# Antibody substitutions against a RelE/ParE family toxin

The surface this antibody Fv covers consists of helices rich in acidic and hydrophobic side chains, beside a strand and loops near the target's C-terminus. The target is a type II toxin-antitoxin system RelE/ParE family toxin.

Target: MRDTWQIEIEPEVRQWLALLSDPHYDKAERAADMLAAQPTTLGEPYSRHLGGKLRELRFTMDGNAVRITYWLAPERRIVFLTVFRKTRQREGAEVERAQHAQKACEADHGRAEHSYDRTEEESS

Starting design: VH: QVQLVQSGAEVKKPGASVKVSCKAFGYTSTSYYIHWVRQAPGQGLEWVGWISMNNGKTNYAQKFQGRVTMTRDTSISTAYMELSRLRSDDTAVYYCARERKELKIFDIWGQGTMVTVSS VL: DIQMTQSPSSVSASVGDRVTIACRASESIRNDLNWYQQRPGKAPQLLIYAASSLHSGVPSRFSGSGSGTDFTLTINSLQPEDFATYYCQQYRTLPTTFGGGTKLEIK

Predicted structure:
Amino acid sequence: MRDTWQIEIEPEVRQWLALLSDPHYDKAERAADMLAAQPTTLGEPYSRHLGGKLRELRFTMDGNAVRITYWLAPERRIVFLTVFRKTRQREGAEVERAQHAQKACEADHGRAEHSYDRTEEESS
Amino acid sequence: QVQLVQSGAEVKKPGASVKVSCKAFGYTSTSYYIHWVRQAPGQGLEWVGWISMNNGKTNYAQKFQGRVTMTRDTSISTAYMELSRLRSDDTAVYYCARERKELKIFDIWGQGTMVTVSS
Amino acid sequence: DIQMTQSPSSVSASVGDRVTIACRASESIRNDLNWYQQRPGKAPQLLIYAASSLHSGVPSRFSGSGSGTDFTLTINSLQPEDFATYYCQQYRTLPTTFGGGTKLEIK
Repeated sequence: MRDTWQIEIEPEVRQWLALLSDPHYDKAERAADMLAAQPTTLGEPYSRHLGGKLRELRFTMDGNAVRITYWLAPERRIVFLTVFRKTRQREGAEVERAQHAQKACEADHGRAEHSYDRTEEESS
Repeated sequence: QVQLVQSGAEVKKPGASVKVSCKAFGYTSTSYYIHWVRQAPGQGLEWVGWISMNNGKTNYAQKFQGRVTMTRDTSISTAYMELSRLRSDDTAVYYCARERKELKIFDIWGQGTMVTVSS
Repeated sequence: DIQMTQSPSSVSASVGDRVTIACRASESIRNDLNWYQQRPGKAPQLLIYAASSLHSGVPSRFSGSGSGTDFTLTINSLQPEDFATYYCQQYRTLPTTFGGGTKLEIK
């Protein structure tokens, strides 16, 4: 039987989601749902490894490239760490920032500040 | 603009049931929860439960477990709360409120439905 | 269940004053605290989420602070339209719970 992975979000990502218009929120949710259906196998162009345990979810919103950085935490949890709009000037700094966020999350028992999904089910 | 519009005031006798509706206008997605929160006259806010508009799953406060049923009809963007075996201390304004999936905020509220339970 | 305690239960203040309202959780809720304003006869409206984030369209005279168990809502330069009851809400765990409210009255 296939178990759904739970999505958790750090405050930056939650605050960003809360500011989205309803159509933009729906786009972000669709990207998140795609990841949740295939957390370990989702690849380019929708997801990319960034080194270590860090990955990024990739999608477009009104012609802007949006990136949500994440990692796959124990107990089938997807943790959204940071969010940014892709620009050449910021990519290295954004990856470094996300790496720090991932390590901080892992040190706090792999728990993000907020749950994003309430439909998770027990696997047993 | 998104609105939640609730059904009108109800007067009921103890032991009866009431069913309150909450219709969403200006938003066709089902990627949200409808929460129900009540407020007795002169009192604070008390959470009753929620329903997922996406899949119909529910979560009820333990106080209401066994007396409350929440349903939805996605074809008309409407959620319902039915409360049975009414008592006088169920007299309150019942609000519906939207939570866009997992944001943990109630960003849009209905106008409230007064339910009066009297002998 | 997590209990939320608000203080004071009411406060009387003049236009232009700075008002501070406190909210305490019975256990840590990290930053999962929201503030709502309820004007007489109206539904509550979201002011602040995630302890300190201002909801869209809310005047900058409102601010929130705190984390863990102790939180504060501050209104700088009180305006006549701020006459209302204010509620905090924890939404770290279900059941989500509200403080008892603080009624703000204009002198």

Every structure here, and every gain, loss or tie, is computed rather than measured.

Antibody residues are labelled heavy or light, and unlabelled residues belong to the target. Numbering is sequential along each chain. Each mutant is built on and compared with the baseline, the best design so far.

## Heavy S31G + heavy L103Y

Heavy S31 in CDR-H1 hydrogen-bonds to E29. Heavy L103 in CDR-H3 rests against L17, A18 and Y25, with a backbone hydrogen bond to R14. Does predicted binding go up, go down or stay flat?

Prediction: Down, by a lot. No reliable pose emerges. Tyrosine may be too bulky for this helical patch, though glycine also removes a hydrogen-bonding group.

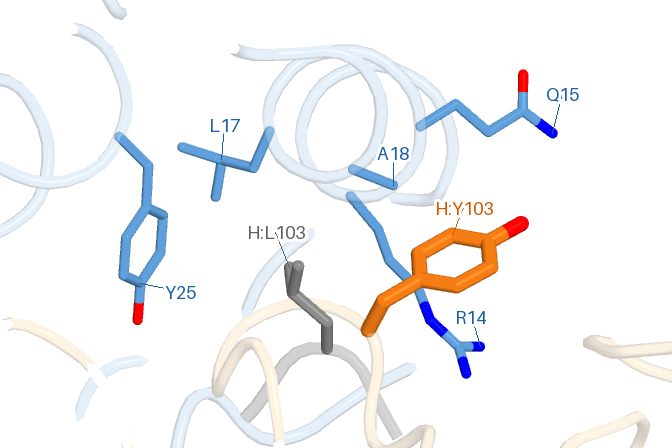
Heavy L103Y, with the old side chain gray, the new one orange, and target R14, L17, A18 and Y25 blue. Throughout, dashed lines are the polar contacts of just the one model drawn; the description keeps to bonds found in a majority of the models.

## Heavy R100K

Heavy R100 in CDR-H3 forms a salt bridge with D22, lies against Y25 and hydrogen-bonds to the A18 and L20 backbones. Would lysine help or hurt the modelled interaction?

Prediction: Neither, really. Lysine keeps the D22 and Y25 contacts without the backbone bonds, suggesting those bonds are dispensable here.

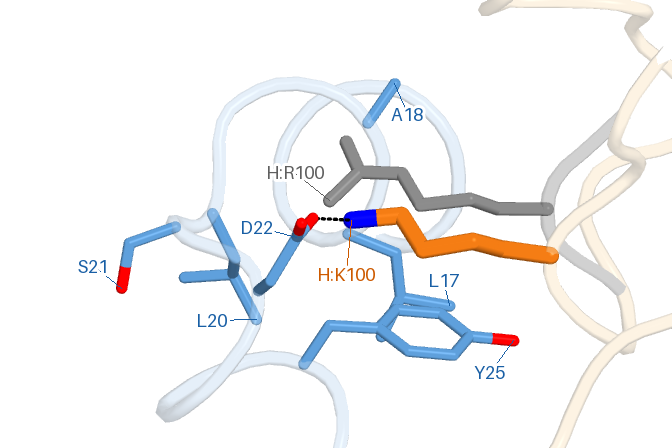
Heavy R100K with target A18, L20, D22 and Y25.

## Heavy E99D + light R30Y

Heavy E99 in CDR-H3 has no lasting target contact, while light R30 in CDR-L1 grazes R111, A112 and E113. Is this mutant expected to hold the target more firmly?

Prediction: No, about as firmly. Neither new residue engages the target, which fits peripheral roles for both.

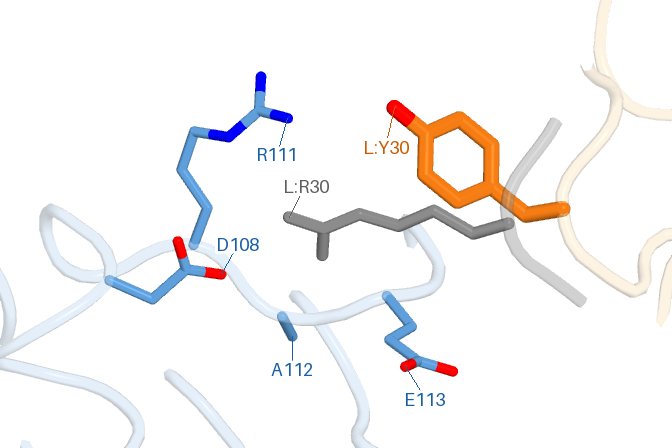
Light R30Y with target R111, A112 and E113.

## Heavy E102L + light A50V

Heavy E102 in CDR-H3 lies against Y116 and forms a salt bridge with R118. Light A50 in CDR-L2 just reaches R14. Is computed binding up, down or flat?

Prediction: Up, by a lot, and this becomes the baseline. Heavy L102 settles among I9, L17, Y25, E29 and A32, with a backbone hydrogen bond to Y25. Light V50 meets P11 and R14. Burying leucine in a largely hydrophobic pocket plausibly outweighs the lost salt bridge, but either substitution could contribute.

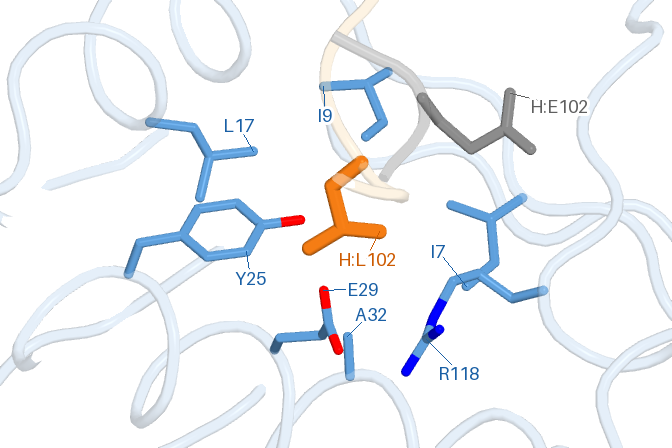
Heavy E102L with target I9, L17, Y25, E29, A32 and R118.

## Heavy K57R + heavy L103W

Heavy K57 in CDR-H2 skims E120, and heavy L103 sits against L17, A18 and Y25. Would this pair help or hurt predicted binding?

Prediction: Hurt. Tryptophan touches the same residues, but the pose moves, and heavy R57 finds no steady partner. The larger ring may fit the patch poorly, although its effect is not isolated.

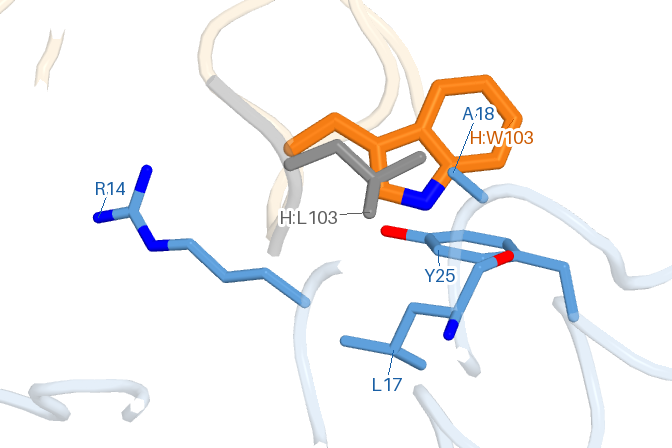
Heavy L103W with target L17, A18 and Y25.

## Heavy E99K + heavy R100L

Heavy E99 brushes Y116, while heavy R100 pairs with D22 and leans on Y25. Does the model bind more firmly with these substitutions?

Prediction: No, about as firmly. In a shifted pose, heavy L100 keeps only Y25, and heavy K99 forms salt bridges with E120 and E121. The new charge pairs may offset the lost one.

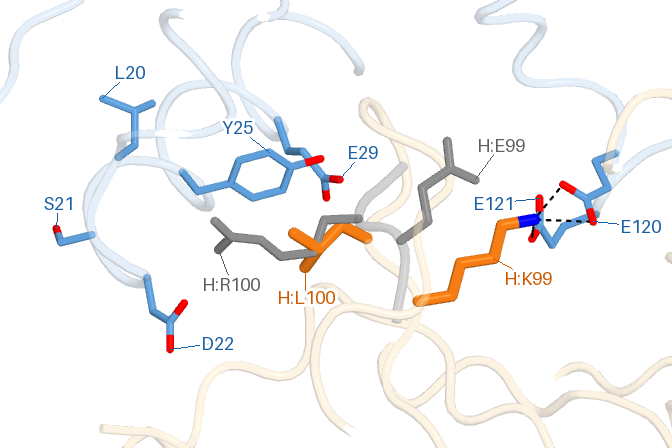
Heavy E99K + heavy R100L with target D22, Y25, E120 and E121.

## Heavy D107N

Heavy D107 in CDR-H3 makes no consistent contact with the target. Does its neutral counterpart send predicted binding up, down or nowhere?

Prediction: Up, giving a new baseline. Asparagine only grazes D22, but the pose adjusts: heavy V2 meets D22, heavy R98 switches its salt bridge from D22 to D26, and heavy R100 bonds to the L17 backbone. Removing a negative charge near D22 probably relieves repulsion.

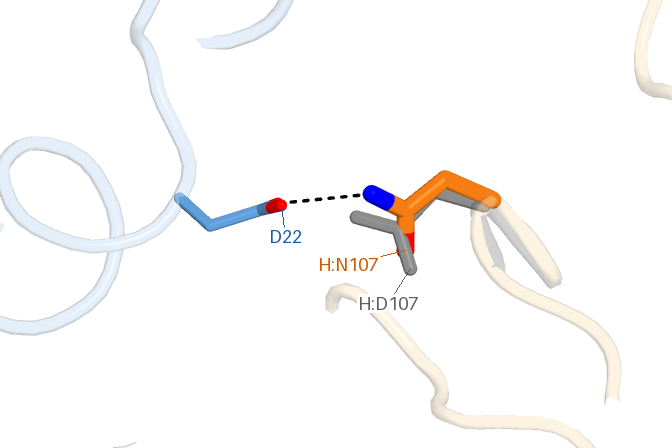
Heavy D107N with target D22, the old binder overlaid on the new pose.

## Heavy K101D

Heavy K101 in CDR-H3 forms salt bridges with E29 and D33, touches Y116, and makes backbone hydrogen bonds to Y25 and E29. Would aspartate help or hurt the computed interaction?

Prediction: Hurt. The pose moves, and of those contacts only the bond to Y25 survives. The acidic pair on this helix likely repels a carboxylate.

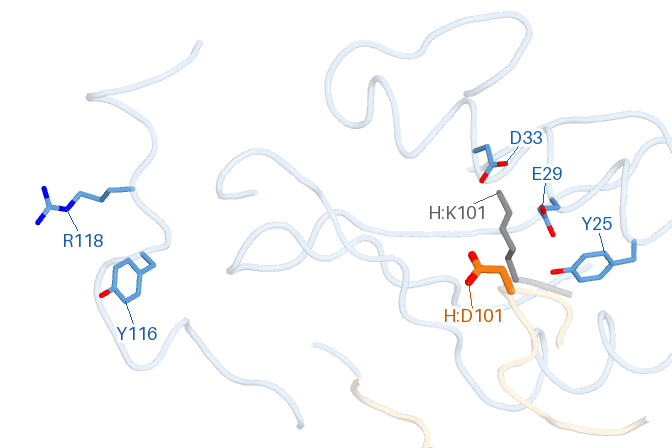
Heavy K101D with target Y25, E29, D33 and Y116.

## Heavy R100S + light V50L

Heavy R100 contacts D22, Y25 and the backbones of L17 and L20. Light V50 rests on R14 and H114. Should we expect a firmer hold on the target?

Prediction: No, a far weaker one. Heavy S100 touches and hydrogen-bonds to Y25 alone. Light L50 meets P11, R14 and Q15, while heavy L103 loses R14. An uncompensated loss of the D22 salt bridge, crowding near R14, or both may be responsible.

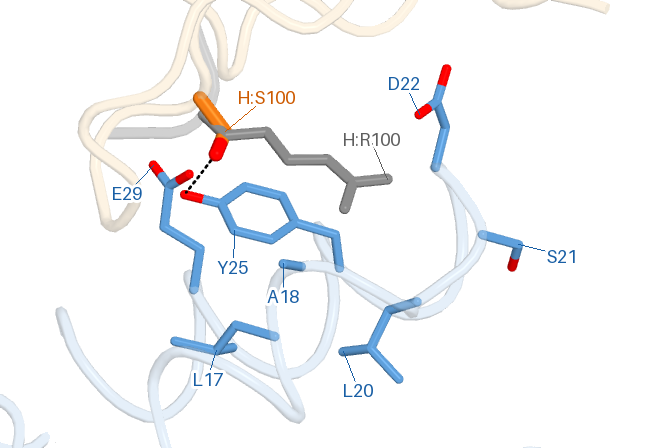
Heavy R100S with target L17, L20, D22 and Y25.

## Heavy S52N + heavy I105F + light V50A

Heavy S52 in CDR-H2 and heavy I105 in CDR-H3 have no steady target partners. Light V50 touches R14 and H114. Up, down or flat for modelled binding?

Prediction: Up, and all three enter the baseline. Neither new heavy residue engages the target. Light A50 keeps R14, which light Y49 in the framework now also touches. These contacts do not readily explain the gain.

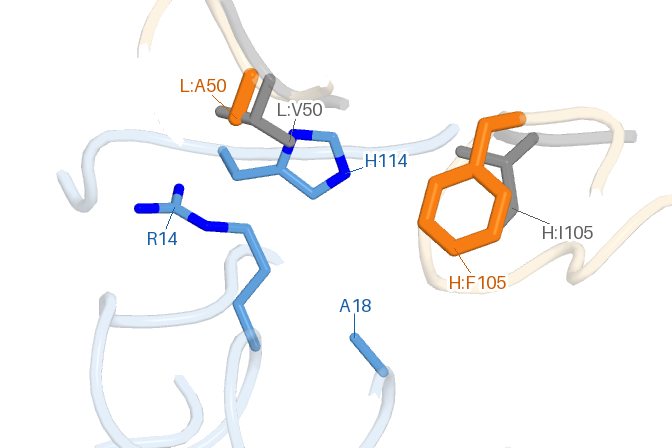
Light V50A + heavy I105F with target R14, A18 and H114.

## Heavy I108Y + light N31K + light A50W

Heavy I108 in CDR-H3 skims D22, light N31 in CDR-L1 hydrogen-bonds to the E113 backbone, and light A50 touches R14. Would this trio help or hurt predicted binding?

Prediction: Neither, really. Heavy Y108 hydrogen-bonds to D22 and light W50 covers P11 and R14, but light K31 lets go of E113. Gains and losses may cancel.

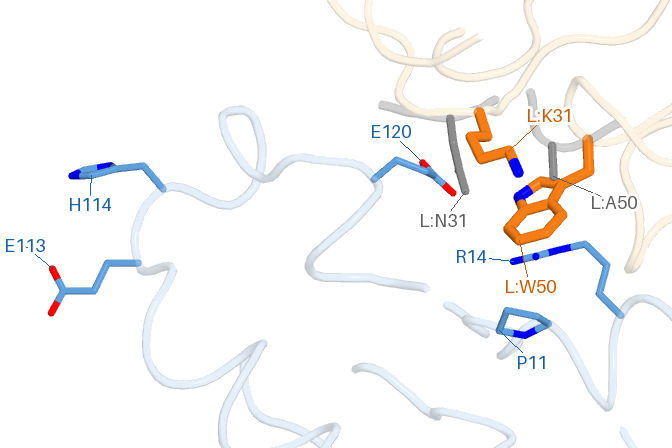
Light N31K + light A50W with target P11, R14 and E113.

## Heavy R98K + light D32Y

Heavy R98 in CDR-H3 forms a salt bridge with D26. Light D32 in CDR-L1 just reaches H114 and S115. Is the mutant computed to bind more firmly?

Prediction: No, about as firmly. Lysine preserves the salt bridge, so charge seems sufficient there. Tyrosine lies against H114 and S115 and hydrogen-bonds to S115, yet these added contacts bring no clear benefit.

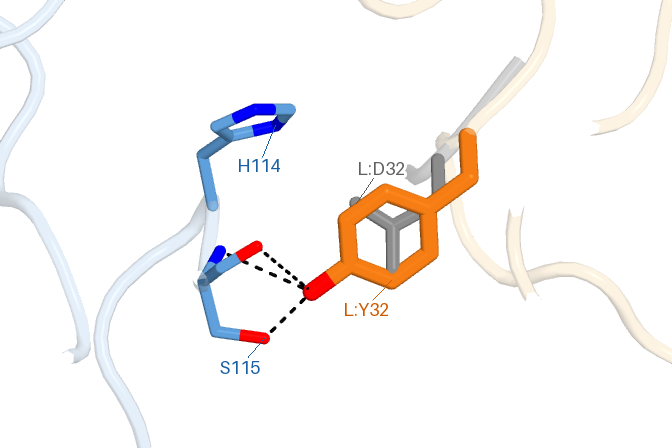
Light D32Y with target H114 and S115.

## Heavy R100Y + heavy L102R + light S56E

Heavy R100 holds D22, Y25 and nearby backbone, heavy L102 fills the pocket around I9, L17 and Y25, and light S56 in CDR-L2 brushes L19. Is expected binding up, down or flat?

Prediction: Down, steeply. The antibody can no longer be placed reliably. Forcing a charge into the hydrophobic pocket is a likely cause, though the other substitutions may share the blame.

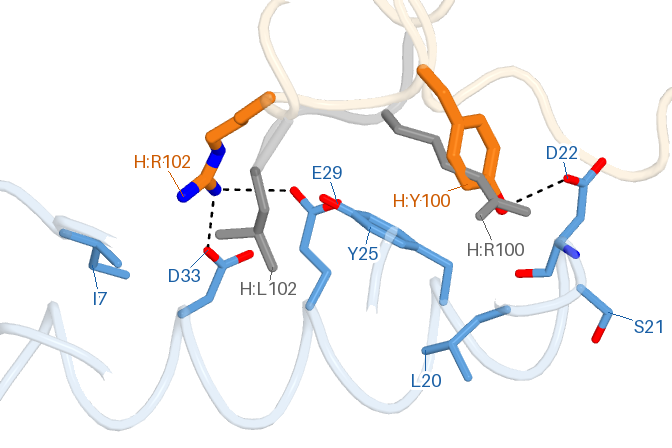
Heavy R100Y + heavy L102R with target D22, Y25, E29 and D33.

## Heavy Y27R

Heavy Y27 in CDR-H1 lies against P23 and D26. Would arginine help or hurt in the model?

Prediction: Neither, really. Arginine finds no lasting partner despite the acids nearby, so the ring's contacts appear to contribute little.

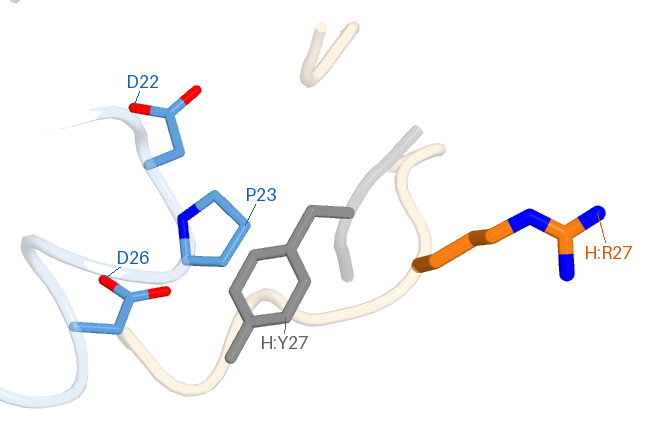
Heavy Y27R with target D22, P23 and D26.

## Light A50K

Light A50 sets its methyl group against R14. Is lysine predicted to leave the target more firmly bound?

Prediction: No, about as firmly. Lysine keeps R14 and adds packing and a hydrogen bond with H114. Placing a positive charge beside R14 may offset that benefit.

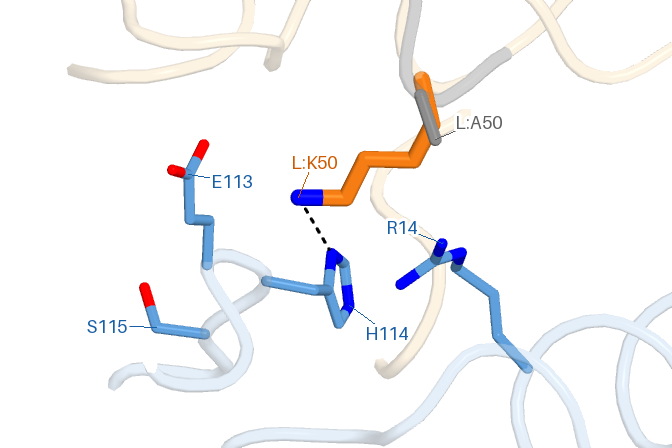
Light A50K with target R14 and H114.

## Heavy L103I + heavy I108L + light N31S

Heavy L103 touches R14, L17 and A18, with a backbone hydrogen bond to H114. Heavy I108 grazes D22, and light N31 bonds to E113. Does computed binding go up, go down or stay flat?

Prediction: Down, by a wide margin. Heavy I103 touches only L17 and Y25, heavy L108 has no steady contact, and light S31 merely skims E113 and H114. The pose moves, and heavy R100 loses its bonds to L17 and A18. Isoleucine branches closer to the backbone and may distort the loop, but the three effects cannot be separated.

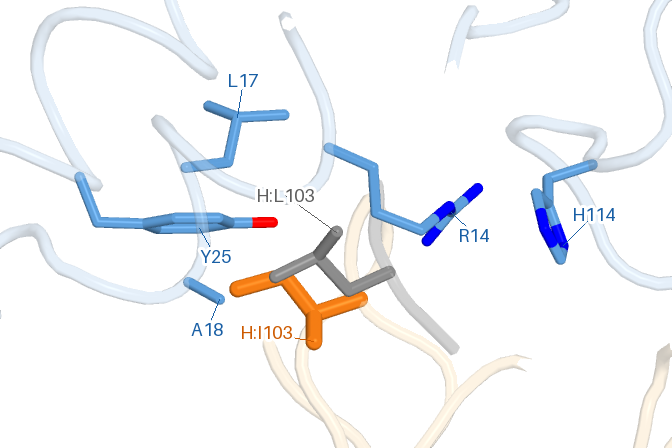
Heavy L103I with target R14, L17, A18, Y25 and H114.

## Light A50Y

Light A50 contacts only R14. Would tyrosine help or hurt the predicted interaction?

Prediction: Neither, really. Tyrosine lies against R14 and hydrogen-bonds to it as the pose adjusts. This position seems to accommodate large side chains without rewarding them.

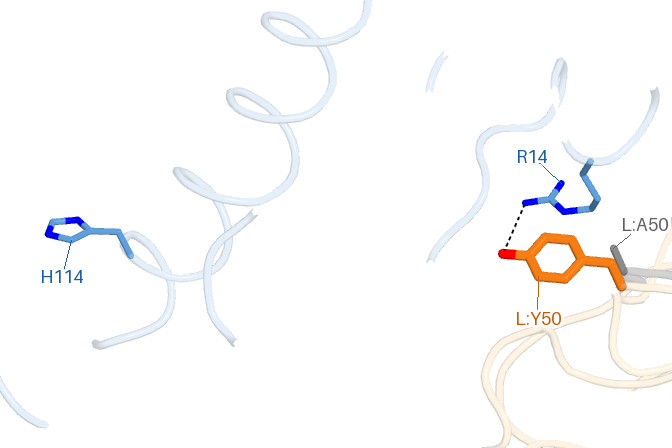
Light A50Y with target R14 and H114.

## Heavy S52N + heavy E102L + heavy I105F + heavy D107N

The best design overall carries these four substitutions, with light position 50 back at alanine. It is predicted to bind far better than the start, with a confidently modelled interface.

Final design: VH: QVQLVQSGAEVKKPGASVKVSCKAFGYTSTSYYIHWVRQAPGQGLEWVGWINMNNGKTNYAQKFQGRVTMTRDTSISTAYMELSRLRSDDTAVYYCARERKLLKFFNIWGQGTMVTVSS VL: DIQMTQSPSSVSASVGDRVTIACRASESIRNDLNWYQQRPGKAPQLLIYAASSLHSGVPSRFSGSGSGTDFTLTINSLQPEDFATYYCQQYRTLPTTFGGGTKLEIK

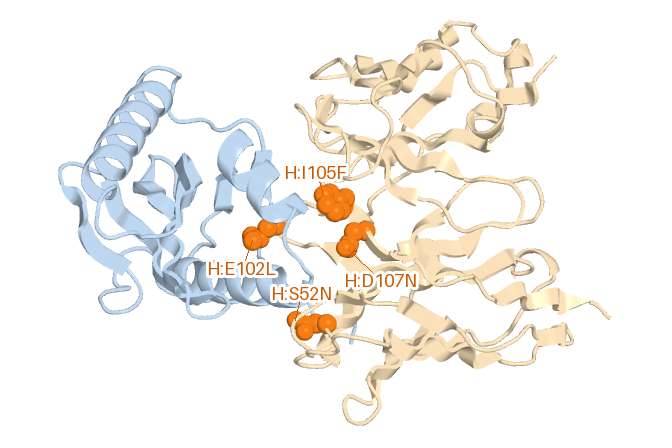
The final complex, with the target pale blue, the antibody pale orange and side chains that differ from the start as orange spheres.

## What this target wants

The predictions favor an interface carried by CDR-H3. Heavy 102 suits a hydrophobic side chain such as leucine, reaching among I9, L17, Y25 and A32. Heavy 101 needs a positive charge facing E29 and D33, while heavy 107 does better neutral than acidic near D22. Leucine is the safest choice at heavy 103: mutants carrying tyrosine, tryptophan or isoleucine all fare worse, though each has other substitutions too.

Arginine or lysine serves at heavy 98 and heavy 100, opposite D26 and D22, and leucine at heavy 100 is tolerated alongside heavy E99K. Heavy 27 is more forgiving, and extra contacts from light 32 or light 50 bring no clear predicted gain.

The predictions argue against acids facing the acidic helix, charge in the hydrophobic pocket, and added bulk or altered branching at heavy 103.